The target was a winged helix-turn-helix domain-containing protein from Coriobacteriales.

Target sequence: MNGRPVELARKDFDIVALLAKRPGQVFDRAMVHDLAWDEPGDPSVVTEHIRRIRRAFAQAGCETDPIATQWGVGYSWRA

Starting nanobody, numbered sequentially along the chain: EVQLVESGGGTVQPGGSLRLSCEVSGTLSSFNIWGWDRQAPGKQRELVATINDEGSADYADSVKGRFAISRDKDKNTVYLEMNNLKPEDTAVYYCDVITIYIPGGKIYVSWGQGTQVTVSS

In silico complex, binder last:
């Protein structure tokens, strides 16, 4: 009865893998973009990717949001 | 395929201690993030502590300094040591695991059935 899939696009998966390896570490949008993308780009796109990740975990039945927003700073894998 | 069973809950007085255990059966991937959530009656479920396969741990601010998460790799078991318990720690505690399959790009979440912790004044 356990083991519910979290449906993610490739880039969303890359961001989850980045954050989950360092629980509690805060990554700002530029850091997330630099580490998850191969080329320079607009870090503002990260916000929409984070929203999609949160939705995917909720749709899998996760009642706690695994990603914390550190307002004015960035994102971290929550505890 | 993966089953998680929590144990070690019970009733204690304020200031007391409990140790929760989560036994895991089934096949796990090469990268897992283990966690403990809790939910008090009428409240939202909240994340308490996490630990990954590399041993990196993090805690909710409300339990930092009082709770400790750990793993026994040989027994495939995750623990939550709870010290200096307070009435606000009263909740059902759930063990969970997020399994990340880096080859193939898949993520799964699994939860146990929960164990009750009651801190009565």
């Amino acid at each position: 009865m356990n083991g519910r899939p979290v449906e993610l696009a490739r880039k969303d998966f890359d961001i989850v893998a980045l954050l989950a390896k360092r629980p509690g570490q805060v990554f700002d949008r530029a850091m997330v973009h630099d580490l998850a993308w191969d080329e320079p780009g607009d870090p503002s796109v990260v916000t929409e990717h984070i929203r999609r990740i949160r939705r995917a975990f909720a749709q899998a039945g996760c009642e706690t949001d695994p990603i914390a927003t550190q307002w004015g700073v960035g994102y971290s894998w929550r505890a | 395929e993966v089953q998680l069973v929590e144990s070690g809950g019970g009733t204690v007085q304020p200031g007391g201690s409990l140790r929760l255990s989560c036994e895991v059966s089934g096949t796990l991937s090469s990268f897992n993030i283990w966690g403990w959530d809790r939910q008090a009656p009428g409240k939202q479920r909240e994340l308490v502590a996490t630990i990954n396969d590399e041993g990196s741990a993090d805690y909710a601010d409300s339990v930092k300094g009082r709770f400790a998460i750990s793993r026994d790799k040989d027994k495939n078991t995750v623990y939550l040591e709870m010290n200096n318990l307070k009435p606000e720690d009263t909740a059902v505690y759930y063990c969970d695991v997020i399994t990340i399959y880096i080859p193939g790009g898949k993520i799964y979440v699994s939860w146990g059935q929960g164990t009750q912790v009651t801190v009565s004044s």

All structures and effects described here were predicted by a model and, however plausible, have not been verified by measurement.

The first round tried Glu54Gln in the binder's CDR2, where the glutamate formed a salt bridge with target Lys21. Basically, the change pushed predicted binding nowhere. Gln54 made no lasting contact, which suggested that the salt bridge was worth little. The starting design remained the reference, the best design so far against which each change was compared.

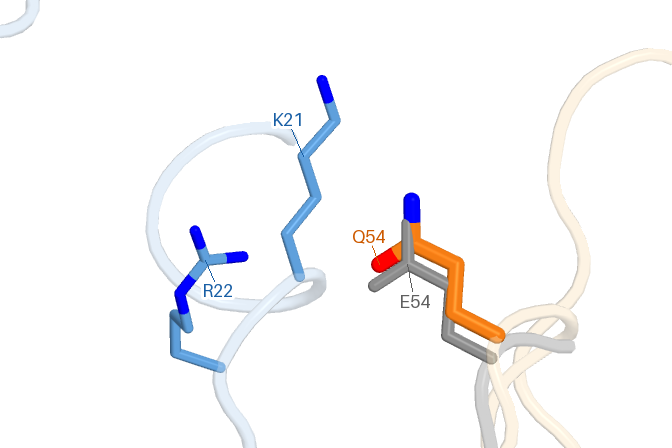
Glu54Gln, with the old side chain in gray, the new one in orange and target Lys21 and Arg22 in blue. Throughout, dashed lines are the polar contacts of just the one model drawn; the discussion ignores those that don't recur across predictions.

Round two made Phe31Asp in CDR1, replacing a ring that rested on target Ala20 and Lys21. By the model's estimate, this probably made no difference to binding. Asp31 formed a salt bridge with target Lys21, perhaps compensating for the lost packing, and the change was not kept.

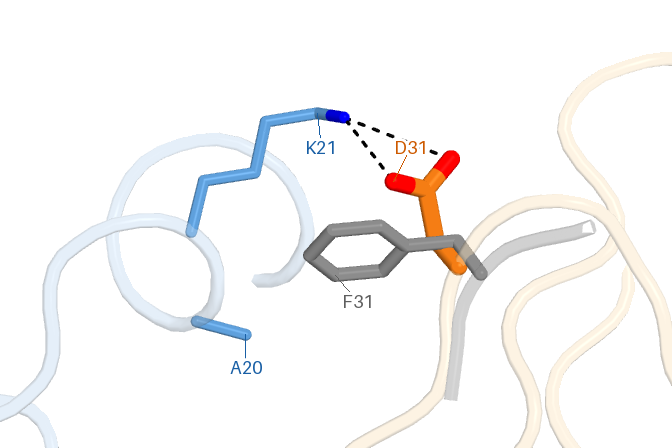
Phe31Asp beside target Ala20 and Lys21.

Round three paired Glu54Leu, at the salt bridge to target Lys21, with Tyr108Trp in CDR3, where the tyrosine lay against target Gly3 and Pro5. Introduced into the reference, the pair produced no net change in predicted binding. Leu54 only grazed the lysine, while Trp108 also reached target Arg4. Binder Asn52 and Trp111 gained hydrogen bonds to the target backbone, but these extra contacts brought no evident benefit, and the reference stood.

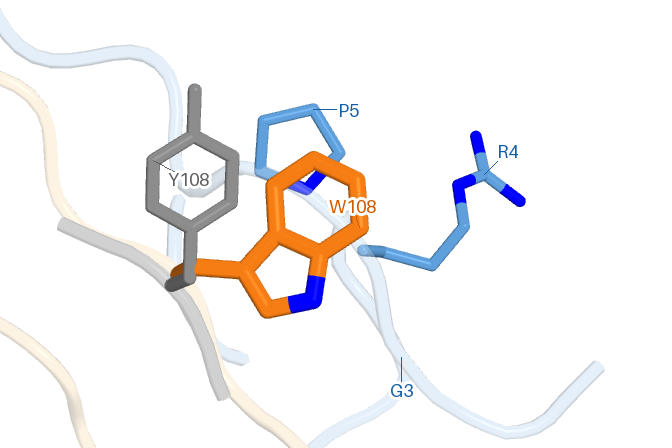
Tyr108Trp against target Gly3, Arg4 and Pro5.

Round four combined Ile107Leu and Tyr108Lys in CDR3. Ile107 shared a backbone hydrogen bond with target Val6 and nestled among target Val6, Phe13, Val16 and Phe57, while Tyr108 covered target Gly3 and Pro5. Judged against the reference, the pair conferred greatly diminished binding in the model, which could no longer place the binder reliably. Losing a beta-branched residue suited to an extended backbone may have disrupted the pairing, although the lysine could also have been responsible.

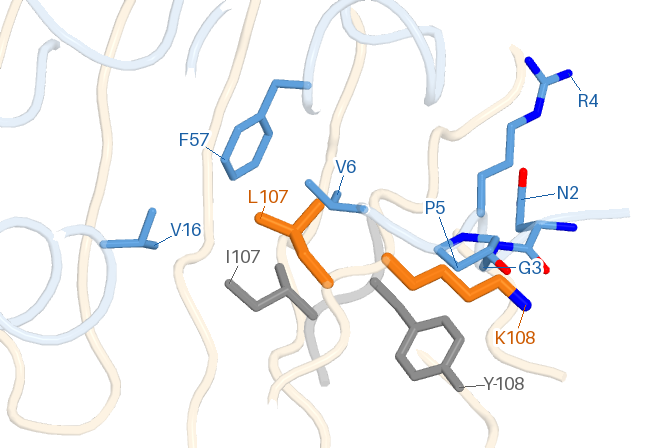
Ile107Leu and Tyr108Lys laid onto the earlier pose, near target Gly3, Pro5, Val6, Val16 and Phe57.

Round five tried Ser56Glu and Tyr59Trp in CDR2 with Ser110Gly in CDR3. Ser56 and Tyr59 brushed target Pro23 and Ala79, respectively, and Ser110 hydrogen-bonded to the backbone of target Gly3. Basically, the trio pushed predicted binding downward. No dependable pose emerged to show why, though glycine would have removed the serine's hydroxyl and might have loosened the loop.

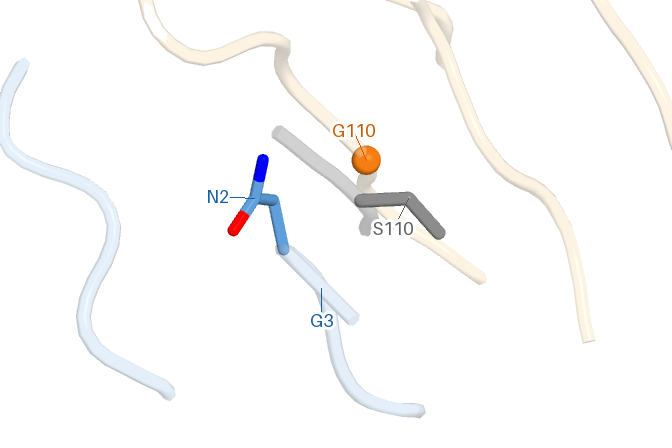
Ser110Gly near target Asn2 and Gly3.

Round six brought Ala57Thr in CDR2, where alanine had no stable contact, and Gly105Pro in CDR3, where glycine skimmed target Phe13. Together they probably improved binding, according to the model. Pro105 now packed against that phenylalanine, and the backbone of binder Pro103 gained a hydrogen bond to target Arg10, while Thr57 still found no partner. Proline may have stiffened the loop while adding nonpolar surface, but it was not tested alone. Both changes entered the reference.

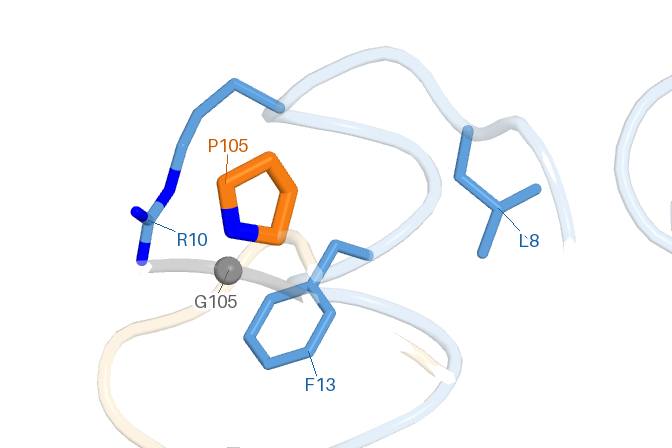
Gly105Pro with target Leu8, Arg10 and Phe13.

Round seven tested Tyr108Ile, at a tyrosine now lying along target Gly3, Arg4 and Pro5. Introduced into the reference, it produced no net change in computed binding and was set aside. Isoleucine covered the same residues, so this stretch apparently did not require an aromatic ring.

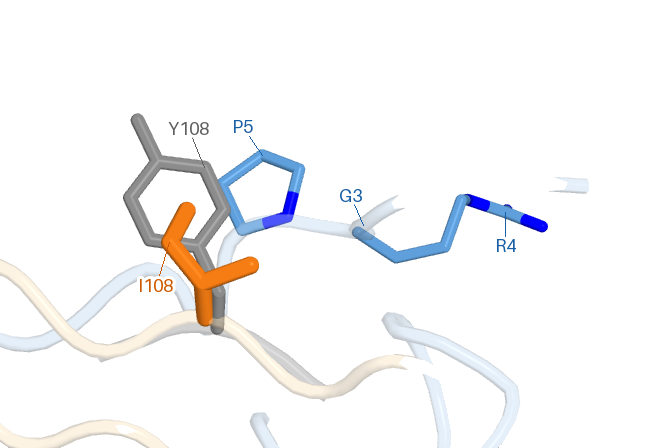
Tyr108Ile along target Gly3, Arg4 and Pro5.

Round eight joined Ile33Asp in CDR1 with Glu54Ile. Ile33 sat against target Ala20 and Trp77, and Glu54 by now scarcely reached target Lys21. Judged against the reference, the pair conferred much weaker predicted binding, with no trustworthy pose. Since position 54 had tolerated glutamine and leucine, the likelier cause was the aspartate, whose charge would be costly to bury against a nonpolar surface.

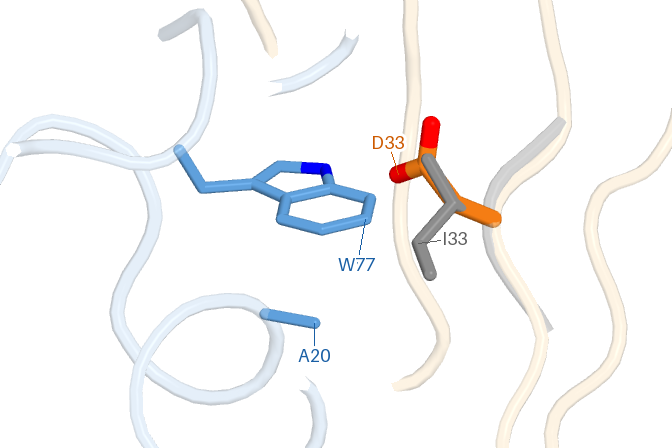
Ile33Asp laid onto the earlier pose, beside target Ala20 and Trp77.

Round nine made Ile33Val, at the same contact with target Ala20 and Trp77, and Ile100Phe in CDR3, where isoleucine touched only target Phe13. Basically, the two pushed predicted binding upward. Phe100 spread across the target helix at Phe13, Val16, Ala17 and Ala20. Val33 retained only target Trp77, and binder Ile107 lost its contact with target Val16. The smaller valine may have made room for a ring that covered the helix more fully. Both changes were carried forward.

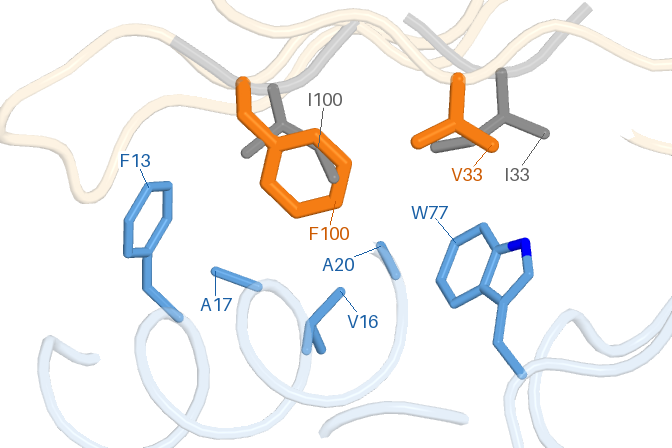
Ile100Phe and Ile33Val against target Phe13, Val16, Ala17, Ala20 and Trp77.

Round ten changed CDR3 with Ile98Tyr, Ile102Phe and Tyr108Ile. Ile98 contacted target Phe57 and Trp77, Ile102 grazed target Phe13, and Tyr108 lay on target Arg4 and Pro5. In the model, the set probably improved binding, and it became the reference. Tyr98 kept the old contacts and added target Pro66 and Arg78, Phe102 settled on target Phe13 and Ala17, and Ile108 touched target Gly3. The new rings plausibly filled space that isoleucine had left open. Tyr108Ile had been neutral earlier, but neither ring's contribution was isolated.

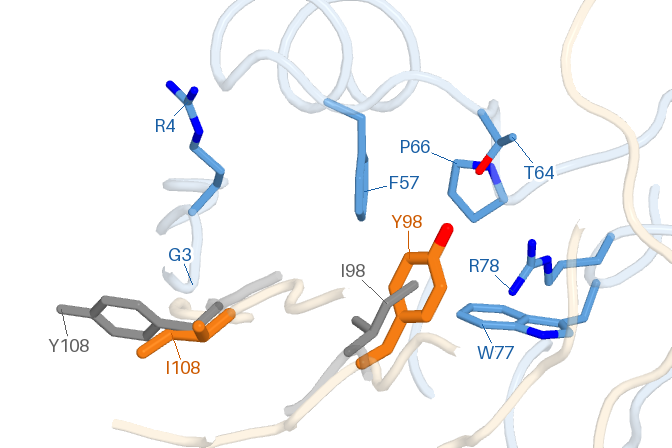
Ile98Tyr and Tyr108Ile among target Gly3, Arg4, Phe57, Pro66, Trp77 and Arg78.

Round eleven tried Thr50Gln, Thr57Val and Phe100Met. In CDR2, Thr50 leaned on target Pro23 and Thr57 just reached it, while Phe100 spanned the target's helix and Trp77. Introduced into the reference, the changes produced a loss in predicted binding. Yet Gln50 gained hydrogen bonds to target Trp77, Val57 stayed marginal and Met100 kept the ring's partners. Binder Val33 did lose target Trp77, but the contacts did not clearly explain the result.

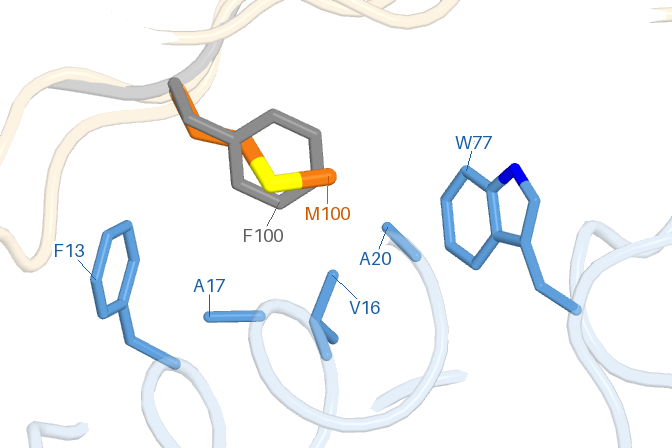
Phe100Met against target Phe13, Val16, Ala17, Ala20 and Trp77.

Round twelve combined Ser56Thr, Asp58Asn and Phe100Trp. Ser56 rested on target Pro23, Asp58 on target Pro23 and Gly24, and Phe100 on the helix patch. Judged against the reference, the set conferred sharply diminished binding in the model. The binder adopted another pose, with Thr56 and Trp100 disengaged and Asn58 brushing target Met1. Tryptophan may have been too bulky for the space, although the CDR2 changes could not be excluded.

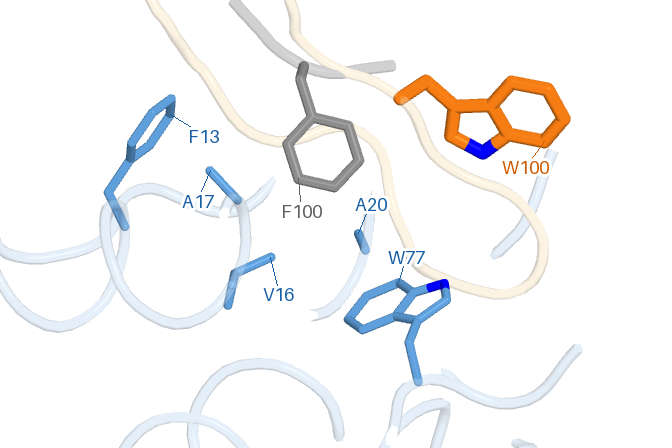
Phe100Trp with target Phe13, Val16, Ala17, Ala20 and Trp77.

Round thirteen made Thr57Met, Tyr59Leu and Tyr101Asp, at residues in glancing contact with target Pro23, Ala79 and Phe13, respectively. Basically, these moved predicted binding neither way and were not kept. Each replacement touched its partner just as lightly, suggesting tolerant positions at the rim of the interface.

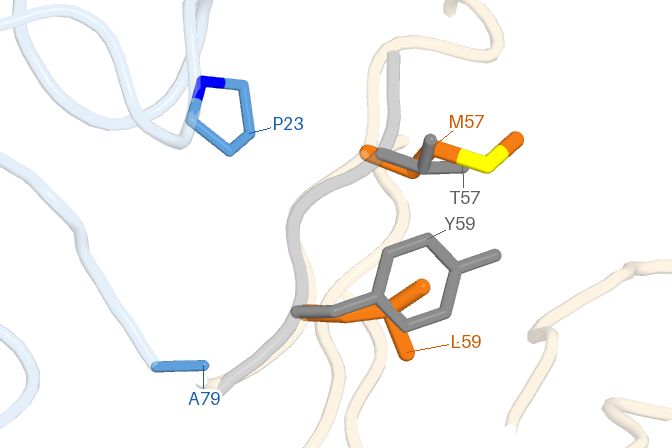
Thr57Met and Tyr59Leu near target Pro23 and Ala79.

Round fourteen tested Pro103Arg in CDR3, where the proline's backbone hydrogen-bonded to target Arg10. This probably improved binding, by the model's estimate. Arg103 itself hardly touched that arginine, which now bonded to the backbone of binder Phe102 and packed with binder Pro105. Binder Thr50 also gained a hydrogen bond to target Trp77. The benefit therefore seemed indirect, perhaps because removing proline let the loop resettle. The change joined the reference.

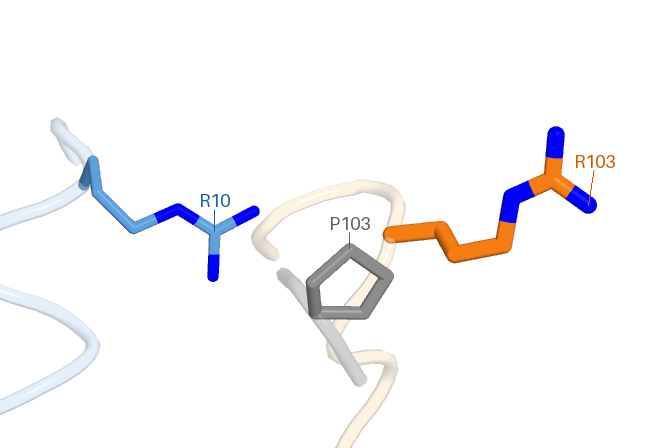
Pro103Arg beside target Arg10.

Round fifteen brought Ser56Gly together with Thr99Leu and Lys106Thr in CDR3. Ser56 lay on target Pro23, Thr99 had no regular partner, and Lys106 skimmed target Val6, Glu7 and Phe13. Introduced into the reference, the trio produced a large loss in predicted binding. In an altered pose, Gly56 lost contact, Leu99 met target Phe13, and Thr106 touched target Pro5 and paired with the backbone of target Val6. That pairing had belonged to binder Ile107, so CDR3 may have slipped out of register.

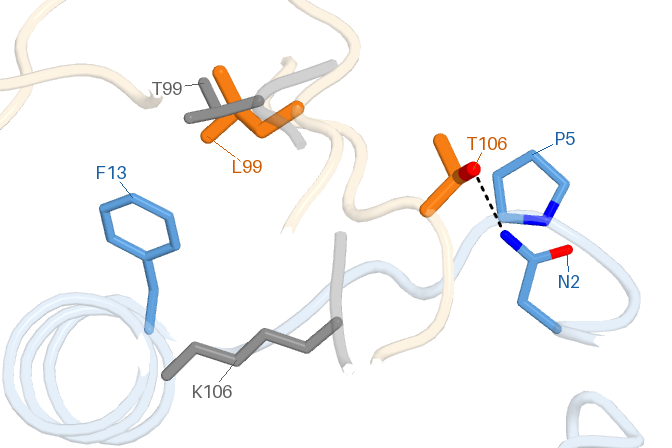
Lys106Thr and Thr99Leu near target Asn2, Pro5 and Phe13, with the old binder laid onto the new pose.

Round sixteen paired Lys106Thr, at the same lightly engaged lysine, with Ser30Asp in CDR1, where serine made no lasting contact. Judged against the reference, they conferred far weaker predicted binding. Asp30 remained unengaged, while the pose shifted and Thr106 again paired with target Val6. The repetition implicated threonine, whose preference for strands may have encouraged a competing alignment, though it was never tried alone.

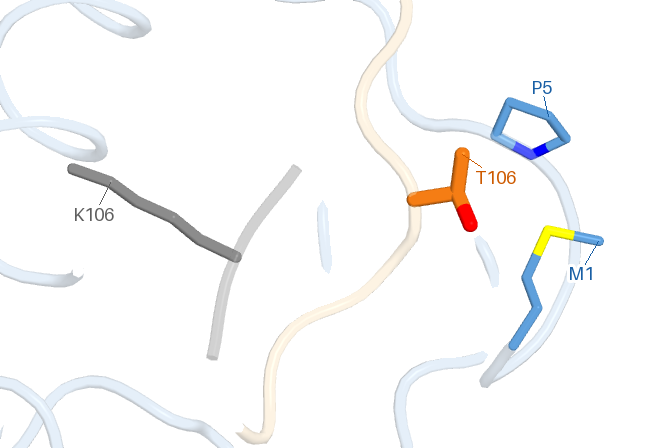
Lys106Thr near target Met1 and Pro5, with the old binder laid onto the new pose.

Round seventeen tried Tyr98Met and Tyr101Arg. Tyr98 fitted against target Phe57, Pro66 and Trp77, whereas Tyr101 only brushed target Phe13. Basically, the pair pushed predicted binding steeply downward. Arg101 stayed peripheral, Met98 fell short of target Pro66, and target Trp77 lost both its hydrogen bond with binder Thr50 and its packing with binder Phe100. The ring at 98 may have braced these neighboring contacts.

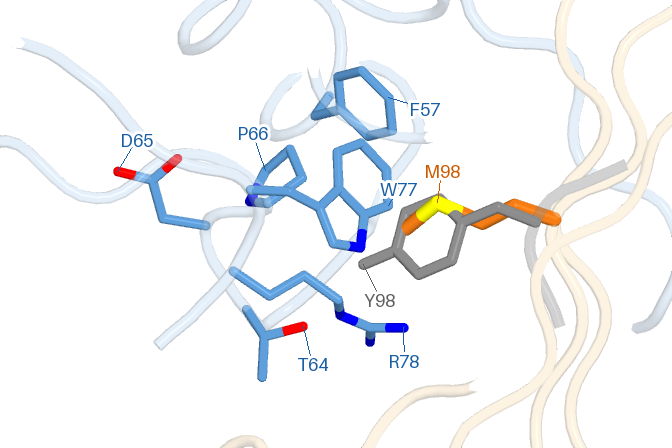
Tyr98Met among target Phe57, Pro66, Trp77 and Arg78.

Round eighteen made Tyr101Arg alone, at the same faint contact with target Phe13. It probably made no difference to modelled binding, and the reference stood. Arg101 touched the target as lightly as tyrosine had, although binder Phe102 lost target Ala17. This pointed to Tyr98Met as the main cause of the preceding loss.

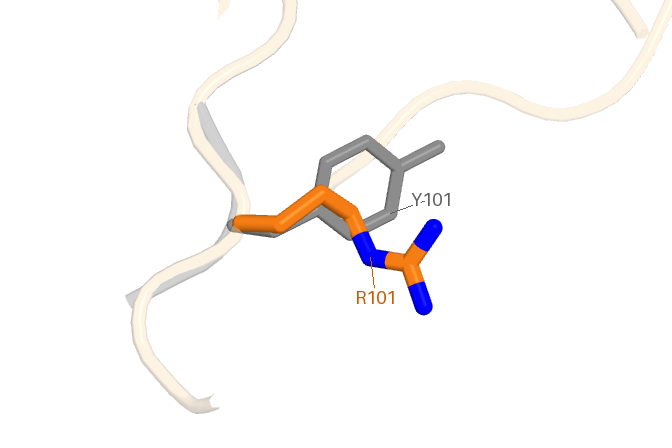
Tyr101Arg, with no target residue close enough to be drawn.

Round nineteen combined Phe31Leu and Phe100Tyr. Phe31 covered target Ala20 and Lys21, and Phe100 occupied the adjoining helix patch. Introduced into the reference, the pair produced a large loss in predicted binding. Neither new residue held a contact, and binder Thr50 and Asn52 lost hydrogen bonds to target Trp77 and Ala20, respectively. Because position 31 had earlier tolerated aspartate, the likelier problem was the tyrosine's hydroxyl in a snug, nonpolar site.

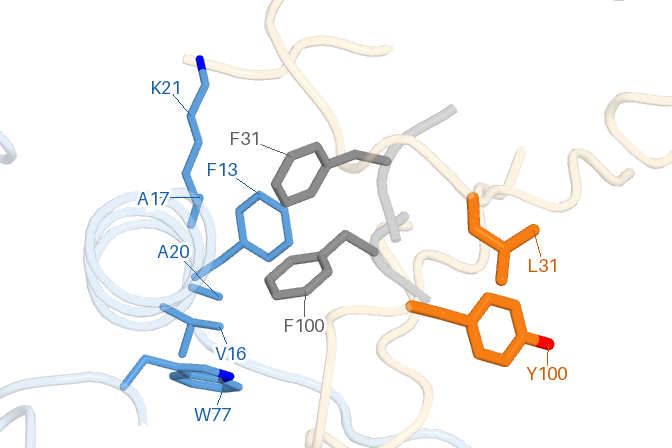
Phe100Tyr and Phe31Leu with target Phe13, Val16, Ala17, Ala20, Lys21 and Trp77.

The best design overall was the reference from round fourteen, predicted to bind far better than the start and modelled with a confident interface. It carried Ile33Val, Ala57Thr, Ile98Tyr, Ile100Phe, Ile102Phe, Pro103Arg, Gly105Pro and Tyr108Ile.

Final sequence: EVQLVESGGGTVQPGGSLRLSCEVSGTLSSFNVWGWDRQAPGKQRELVATINDEGSTDYADSVKGRFAISRDKDKNTVYLEMNNLKPEDTAVYYCDVYTFYFRGPKIIVSWGQGTQVTVSS

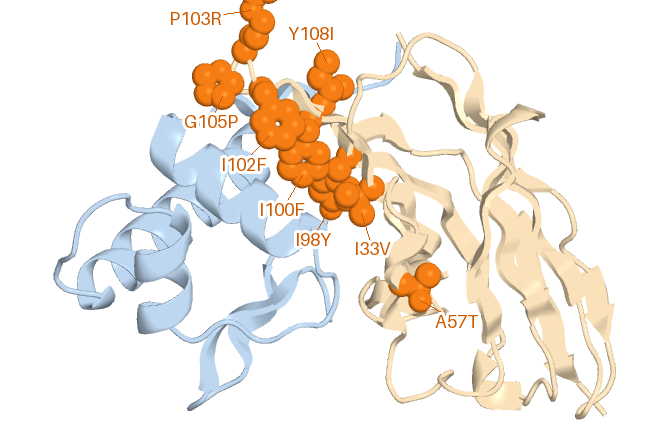
The final complex, with the target in pale blue, the binder in pale orange and the side chains that differ from the start as orange spheres.

The predictions favored a binder whose CDR3 covered the target's nonpolar surface with well-fitted rings. Phe100 and Phe102 lay on the helix around target Phe13 and Ala17, and Tyr98 met target Phe57, Pro66 and Trp77. A small hydrophobic residue at binder position 33 and proline at 105 accompanied the gains, while arginine was preferred to proline at 103. Binder Ile107 and Val109 paired backbones with target Val6 and Arg4, and the small polar Thr50 and Asn52 supplied hydrogen bonds to target Trp77 and the helix backbone. Binder positions 54, 57, 101 and 108 accepted varied side chains, and salt bridges to target Lys21 offered little.

The changes to avoid were inferred from combinations and so were less certain. The predictions disfavored a charge at binder position 33, loss of the ring at 98, methionine, tryptophan or tyrosine at 100, and changes that could upset the backbone pairing, such as threonine at 106 or leucine at 107 together with lysine at 108.